User: This site on a metal-dependent phosphohydrolase from Pedobacter mixes nonpolar helical surface with acidic and basic patches. How can a minibinder cover the one while satisfying the others?

Target: MRTKRQEKLLNFVTVQHGEQKRKYTGEPYTVHLVAVAECAEAHQLILGYEIGLCHDLFEDTACTDAELRTALQEYGYSPNEIDFILQGTWDLTDKFISADYPNFNRKQRKAMEVERLSKINRNSQSVKYCDLIDNTKSIVQHDKGFARVYLAEKANLLSVMNKGDEMLYKEALKNLADS

Starting binder: GETPMDKAHKLFRKLLVEVWLIRLALNNGEIPGVGEEEFKELSAIIEKIIAAILAAWNYYAALVDVPTDQDSSDSGVSPEEAARNRAMRRHGRR

The two are predicted to dock like this:
Amino acid sequence: MRTKRQEKLLNFVTVQHGEQKRKYTGEPYTVHLVAVAECAEAHQLILGYEIGLCHDLFEDTACTDAELRTALQEYGYSPNEIDFILQGTWDLTDKFISADYPNFNRKQRKAMEVERLSKINRNSQSVKYCDLIDNTKSIVQHDKGFARVYLAEKANLLSVMNKGDEMLYKEALKNLADS
Amino acid sequence: GETPMDKAHKLFRKLLVEVWLIRLALNNGEIPGVGEEEFKELSAIIEKIIAAILAAWNYYAALVDVPTDQDSSDSGVSPEEAARNRAMRRHGRR
């Protein structure tokens, strides 16, 4: 059951994502956010529920760092908690996107993301495992062609993102092998 | 159904995962008879095996898969919208 401050944060991210839907199912995007948040919290990741809810804010919305900080302060998070949530959210935001790196193809940009993600902290890597697990279920079920590309990219990530939670890592590996 | 190509990709994935489970067991001290020096040697060998499997799998994928440069994901946000959102954050615009 969500705490009062987690409920407020869920409402905030719901507003920020607006009418965004999951590509393959048409469900509200919050279905993905909550799945990642619940996975992270079930494995007792530090502020994992919050990072799971927030992890696509900077990827998919116009929400700024300052706007998220202000919201978290209003909802009762301490400065240290806010810094931690912001770091996790930034860690999980792609840096090497096609708009900023037009001379690189998807394969090249993903290799640069793999290198970056190998260096993010243990907690951020663990939340990323939750993200990969949820996305794998959706993609494999609905887009067999892209699934082959996605699973290869997931494998490249898991080859270097090995600092995270051991149980989640094993789950992500089983998810990869069985998909 | 699963094509022969899908089966081949799955074999690479299964092989890779087994080697990663060995690496995990080694890092956790779950492989008996491994002291500090043996750990260093085994770890180096395992990393080379992982790199070789990834190289072989990537080579196979390049032979049989059609290259794609799409940035699509499960998010549903277009590349143009993502770029606009980032530009708004960079410049502080709404």

Model: We can compare mutations in the binder, judging each design against the parent sequence, meaning the best so far. All structures and binding changes here come from a computational model, not from measurement.

User: What does isoleucine in place of Leu54, in helix 2, do?

Model: Predicted stability is essentially unchanged. Leucine grazes the target's Asn156 and Ser159, and isoleucine only Ser159, so little packing seems to be at stake.

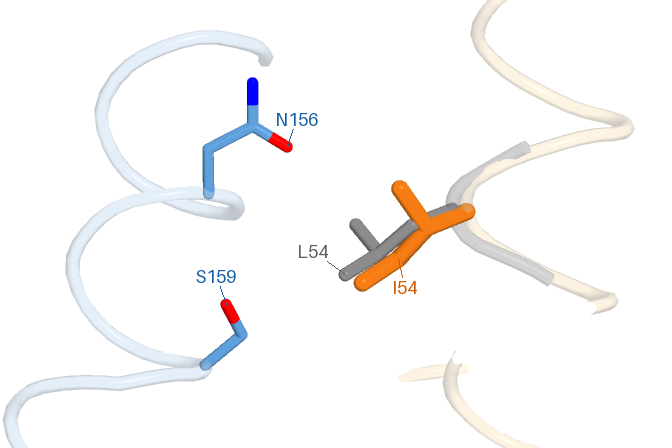
Isoleucine (orange) in place of Leu54 (gray), with target Asn156 and Ser159 in blue. The close-ups each come from a single predicted structure, whose polar contacts are dashed; the description keeps to bonds found in a majority of the models.

User: And leucine in place of Lys14, with lysine in place of Arg86?

Model: The pair is predicted to be neutral. Leu14 in helix 1 packs against target Ala177, while Lys86 in helix 3 retains contact with target Ile97 and adds a salt bridge to Glu59. Lost packing on target Leu173 may offset these gains.

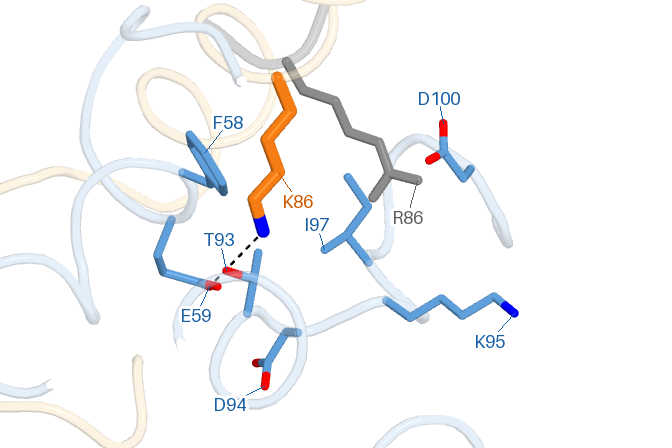
Lysine in place of Arg86, near target Glu59 and Ile97.

User: What about phenylalanine in place of Lys14, with glycine in place of Asp74?

Model: This design is predicted to destabilize the complex. Its pose is uncertain, so the new contacts are unknown. The loop residue Asp74 normally pairs with target Arg22 and hydrogen-bonds to Lys23 and Ser138. Losing it is a plausible cause, though neither mutation is tested alone.

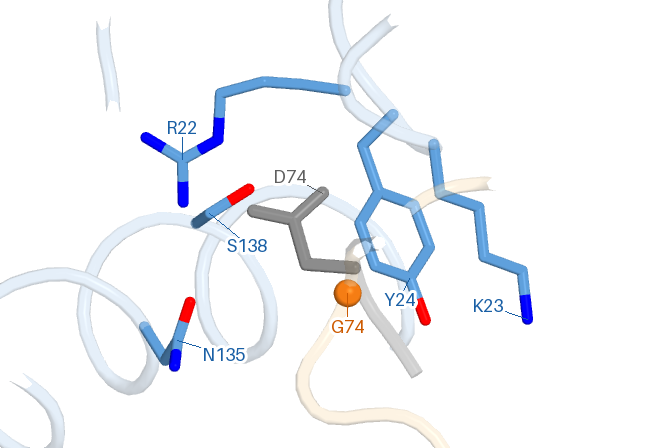
Glycine in place of Asp74, near target Arg22, Lys23 and Ser138.

User: Glycine in place of Arg90, in helix 3?

Model: Little changes in predicted stability. The salt bridge to target Asp100 disappears, suggesting it is dispensable.

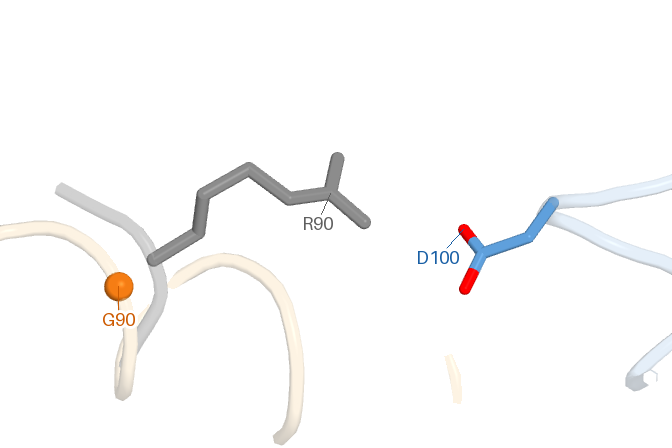
Glycine in place of Arg90, with target Asp100.

User: Tyrosine in place of Lys14, plus threonine in place of Arg90?

Model: The prediction is again level, so the start remains the parent sequence. Tyr14 rests on target Ala177, which lysine only brushes, while Thr90 gives up the bridge to target Asp100.

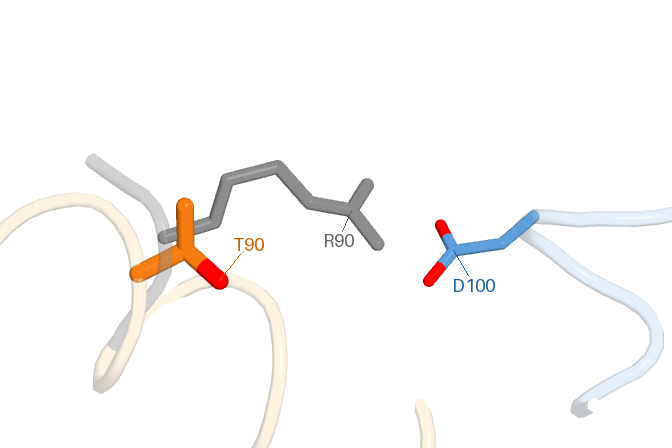
Threonine in place of Arg90, with target Asp100.

User: How does isoleucine in place of Trp57 fare?

Model: It is predicted to stabilize the complex greatly, and this design becomes the parent sequence. Tryptophan in helix 2 lies against target Ala152 and Ala155, while isoleucine keeps only Ala152. Helix 1, however, gains contacts with target Arg148, Leu151 and Ala177. The bulky indole may prevent the helices from settling against this surface.

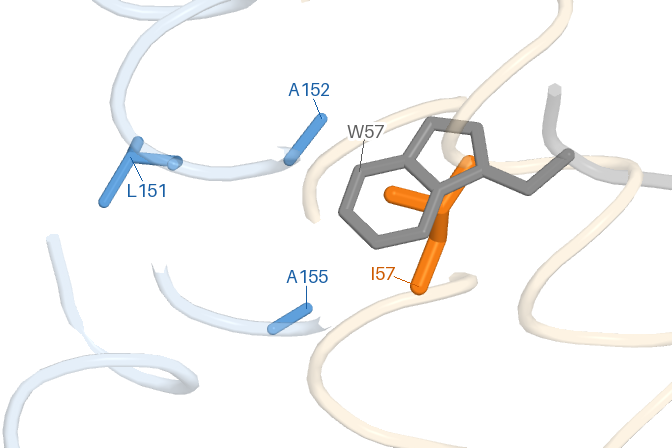
Isoleucine in place of Trp57, near target Leu151, Ala152 and Ala155.

User: Tryptophan in place of Tyr60, further along helix 2?

Model: No appreciable change in stability is predicted. Both residues hydrogen-bond to target Arg148 through their backbone, which needs no particular ring.

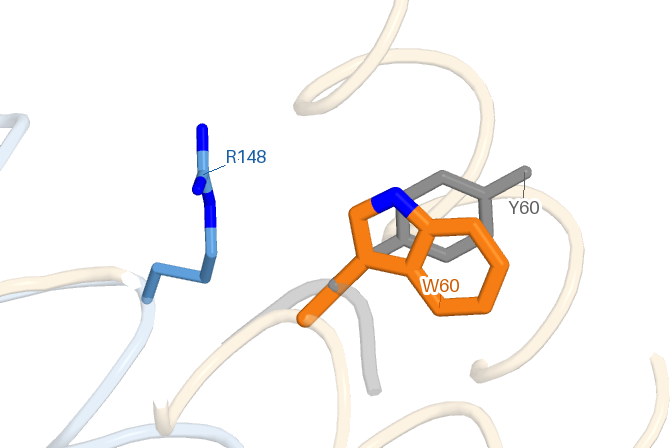
Tryptophan in place of Tyr60, with target Arg148.

User: What about tyrosine in place of Val64, in the loop?

Model: That mutation is predicted to destabilize the complex. Valine touches target Arg148 and Val149. Tyrosine adds a hydrogen bond to Arg148 but leaves Val149, so compact nonpolar packing appears to be worth more here.

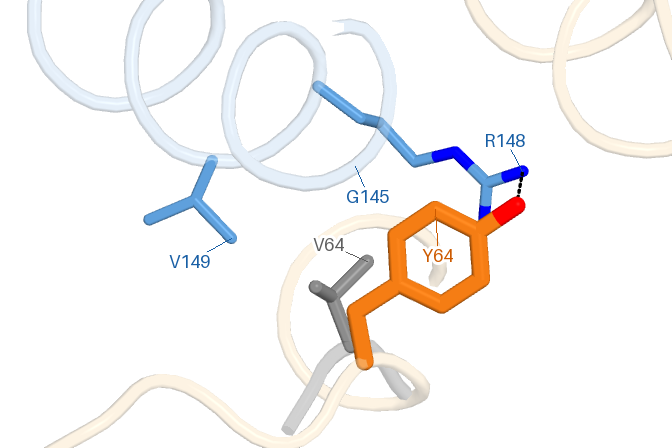
Tyrosine in place of Val64, near target Arg148 and Val149.

User: Lysine in place of Asn28, in helix 1?

Model: The modelled complex is about as stable as before. A hydrogen bond to target Glu166 becomes a salt bridge, but the new charge also approaches target Lys170, and repulsion may cancel the benefit.

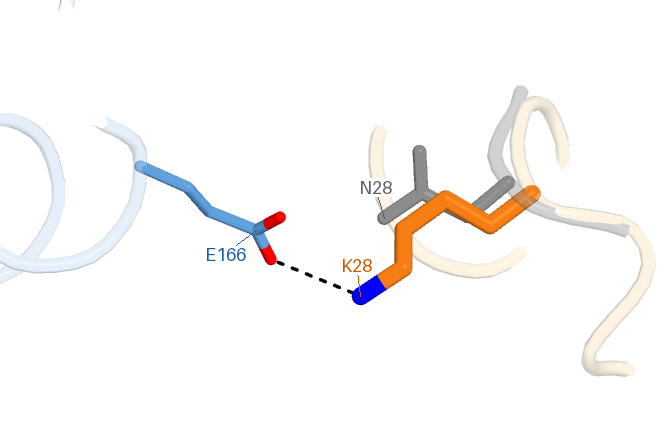
Lysine in place of Asn28, with target Glu166.

User: Methionine in place of Asn85, in helix 3?

Model: Predicted stability holds steady. Methionine preserves packing against target Thr61 and Ala62, and the lost hydrogen bond to the backbone of target Asp60 seems to matter little.

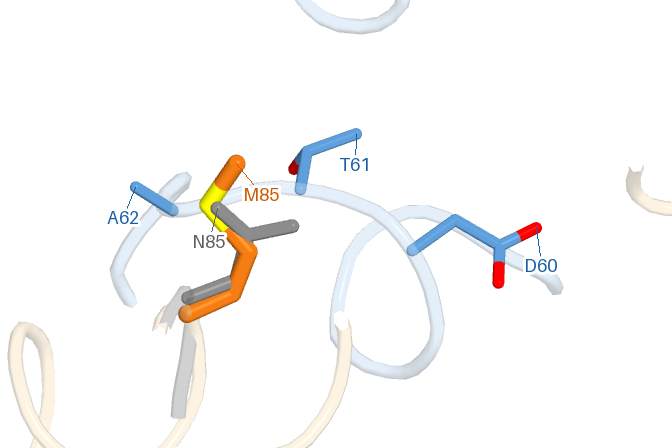
Methionine in place of Asn85, near target Asp60, Thr61 and Ala62.

User: And tyrosine in place of Asn58, with methionine in place of Ser72?

Model: Together they are predicted to destabilize the complex. Tyr58 in helix 2 keeps the hydrogen bond to target Asn156 and adds packing. In the loop, Met72 trades serine's hydrogen bonds to target Arg106 and Glu153 for packing against Glu153 and Lys154. Depriving charged groups of a partner may be costly, but tyrosine's bulk could also contribute.

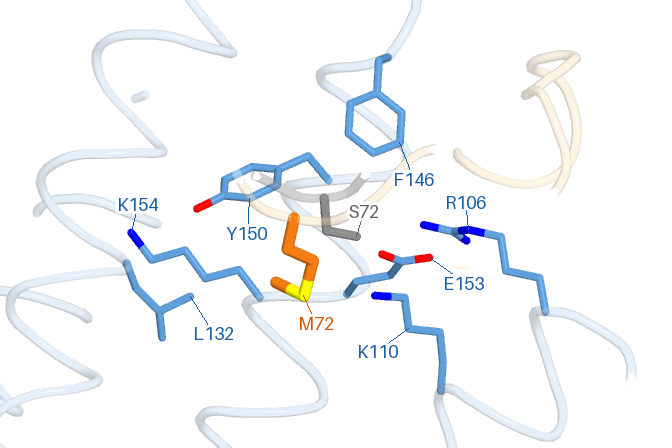
Methionine in place of Ser72, near target Arg106, Tyr150, Glu153 and Lys154.

User: Serine in place of His9, in helix 1?

Model: It makes little predicted difference. Histidine lies against target Arg148 and Leu151, whereas serine scarcely reaches Arg148, so that packing looks optional.

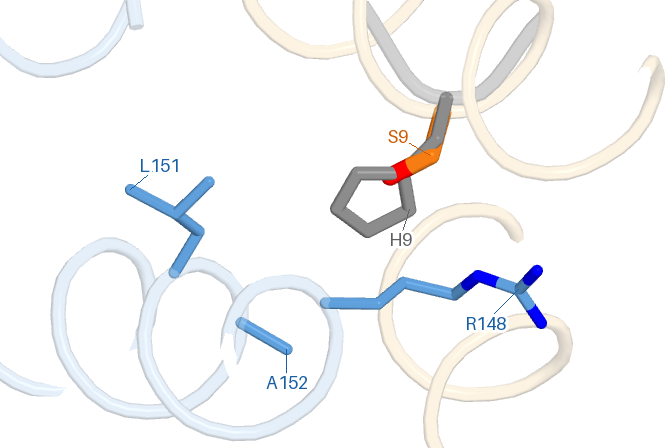
Serine in place of His9, near target Arg148 and Leu151.

User: Tryptophan in place of Ala61, in helix 2?

Model: This is predicted to destabilize the complex. Alanine touches only target Val149, and tryptophan also reaches Lys107, Ala152 and Glu153. Yet helix 1 loses contacts with target Arg148 and a salt bridge to Asp178, suggesting that the large ring shifts the binder.

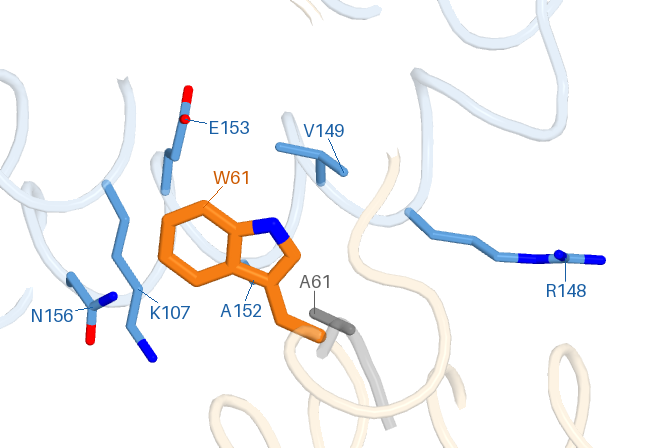
Tryptophan in place of Ala61, near target Lys107, Val149, Ala152 and Glu153.

User: What does leucine in place of Trp20 do?

Model: It is predicted to stabilize the complex and joins the parent sequence. Tryptophan in helix 1 spans target Ala155, Leu158, Ser159, Leu173 and Leu176, and leucine retains just Ser159 and Leu173. Meanwhile, the binder's Leu16 and Leu21 gain packing, and its Arg23 hydrogen-bonds to the backbone of target Ser159. A smaller side chain probably lets its neighbours engage.

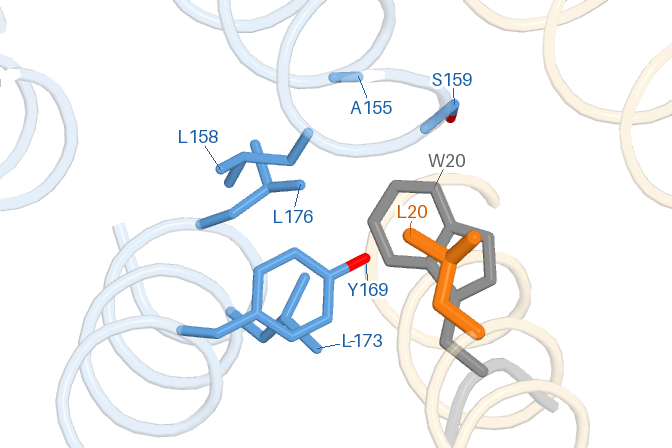
Leucine in place of Trp20, near target Ala155, Ser159 and Leu173.

User: Aspartate in place of Thr68, with lysine in place of Ala82?

Model: The pair is predicted to stabilize the complex, and both are carried forward. The old residues hardly touch the target. Now Asp68 in the loop forms a salt bridge with target Arg109 and a hydrogen bond to the backbone of Arg106, while Lys82 in helix 3 bridges to target Glu59 and Asp60. Each complements the local charge, but their contributions cannot be separated.

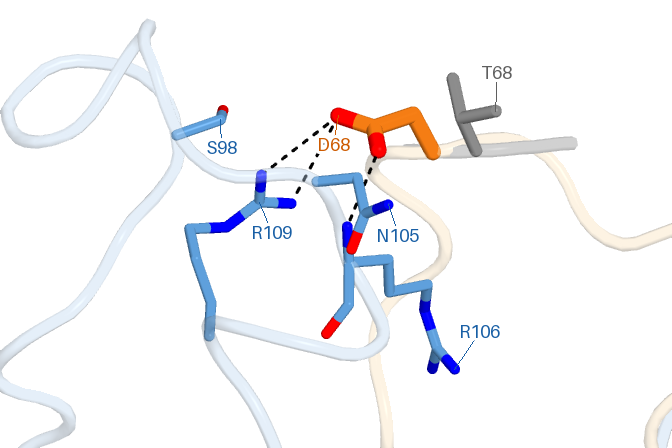
Aspartate in place of Thr68, near target Arg106 and Arg109.

User: Leucine in place of Asn85?

Model: The predicted effect is negligible. Leucine loses the hydrogen bond but packs against target Asp60, Thr61 and Ala62. As with methionine, packing seems sufficient.

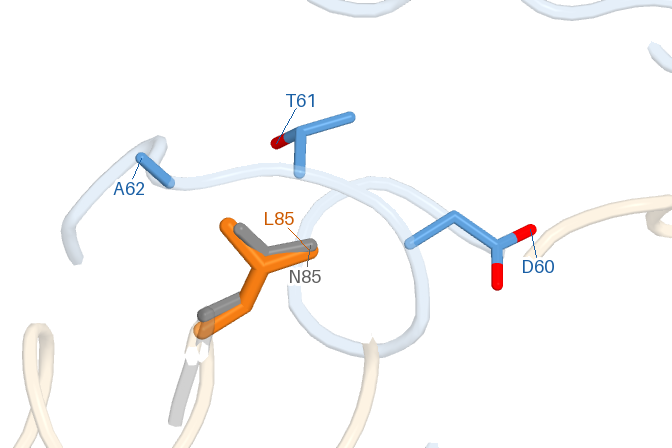
Leucine in place of Asn85, near target Asp60, Thr61 and Ala62.

User: Phenylalanine in place of Gln70, in the loop?

Model: Computed stability stays level. The backbone hydrogen bond to target Arg106 and the contact with Phe146 persist. The ring adds packing against Arg106, perhaps offset by contacts that the binder's Ala61 and Asp74 lose.

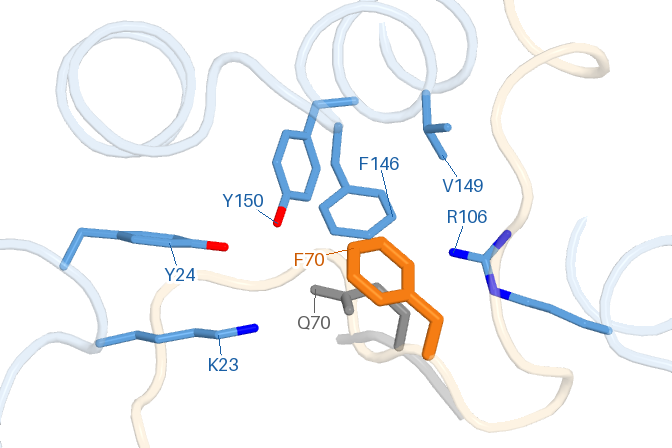
Phenylalanine in place of Gln70, near target Arg106 and Phe146.

User: Leucine in place of Arg89, in helix 3?

Model: It is predicted neither to stabilize nor to destabilize the complex. Arginine's hydrogen bonds to the target backbone at Phe58, Thr61 and Cys63 vanish. Leucine still touches target Phe58 and Thr64 and adds Trp90, which may compensate.

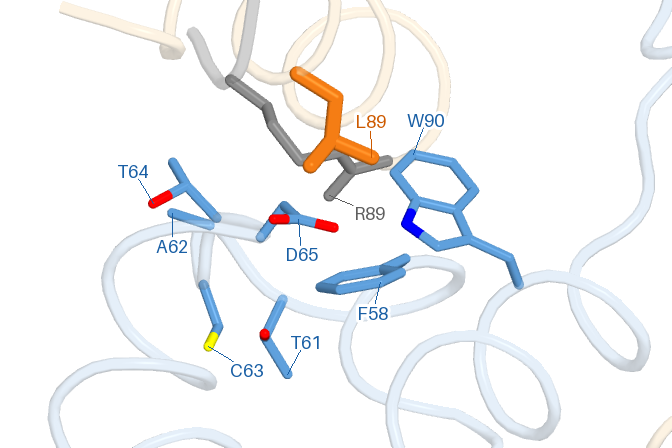
Leucine in place of Arg89, near target Phe58, Thr64 and Trp90.

User: Which design is best overall?

Model: The one with isoleucine in place of Trp57, leucine in place of Trp20, aspartate in place of Thr68 and lysine in place of Ala82. Its interface is confidently modelled, and its complex is predicted to be far more stable than the starting one.

Final binder: GETPMDKAHKLFRKLLVEVLLIRLALNNGEIPGVGEEEFKELSAIIEKIIAAILAAINYYAALVDVPDDQDSSDSGVSPEEKARNRAMRRHGRR

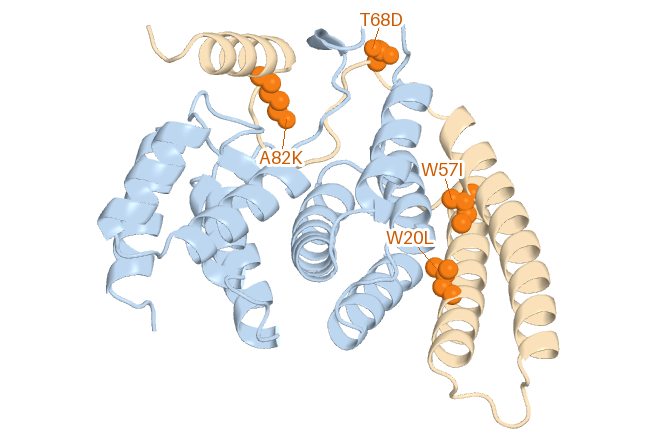
The final complex, with the target pale blue, the binder pale orange and the mutated side chains as orange spheres.

User: So what does this target want from a binder?

Model: Against the target's helical face, from Ala152 to Leu173, the predictions favor medium-sized aliphatic side chains over tryptophan at binder positions 20 and especially 57, with Leu16, Val17 and Leu21 packing alongside. Near target Val149, they favor keeping the binder's Ala61 and Val64 compact and avoiding large aromatics.

In the polar regions, they favor matched charges, supported as a pair: an acid at binder position 68 facing target Arg109, and a base at 82 facing target Glu59 and Asp60. Keeping the binder's hydrogen-bonding Ser72 and Asp74 looks prudent, though that evidence also comes from double mutations. Binder positions 9, 28, 85, 89 and 90 tolerate the replacements tried. Throughout, avoid adding bulk merely to gain contacts, since one residue's gain can come at its neighbours' expense.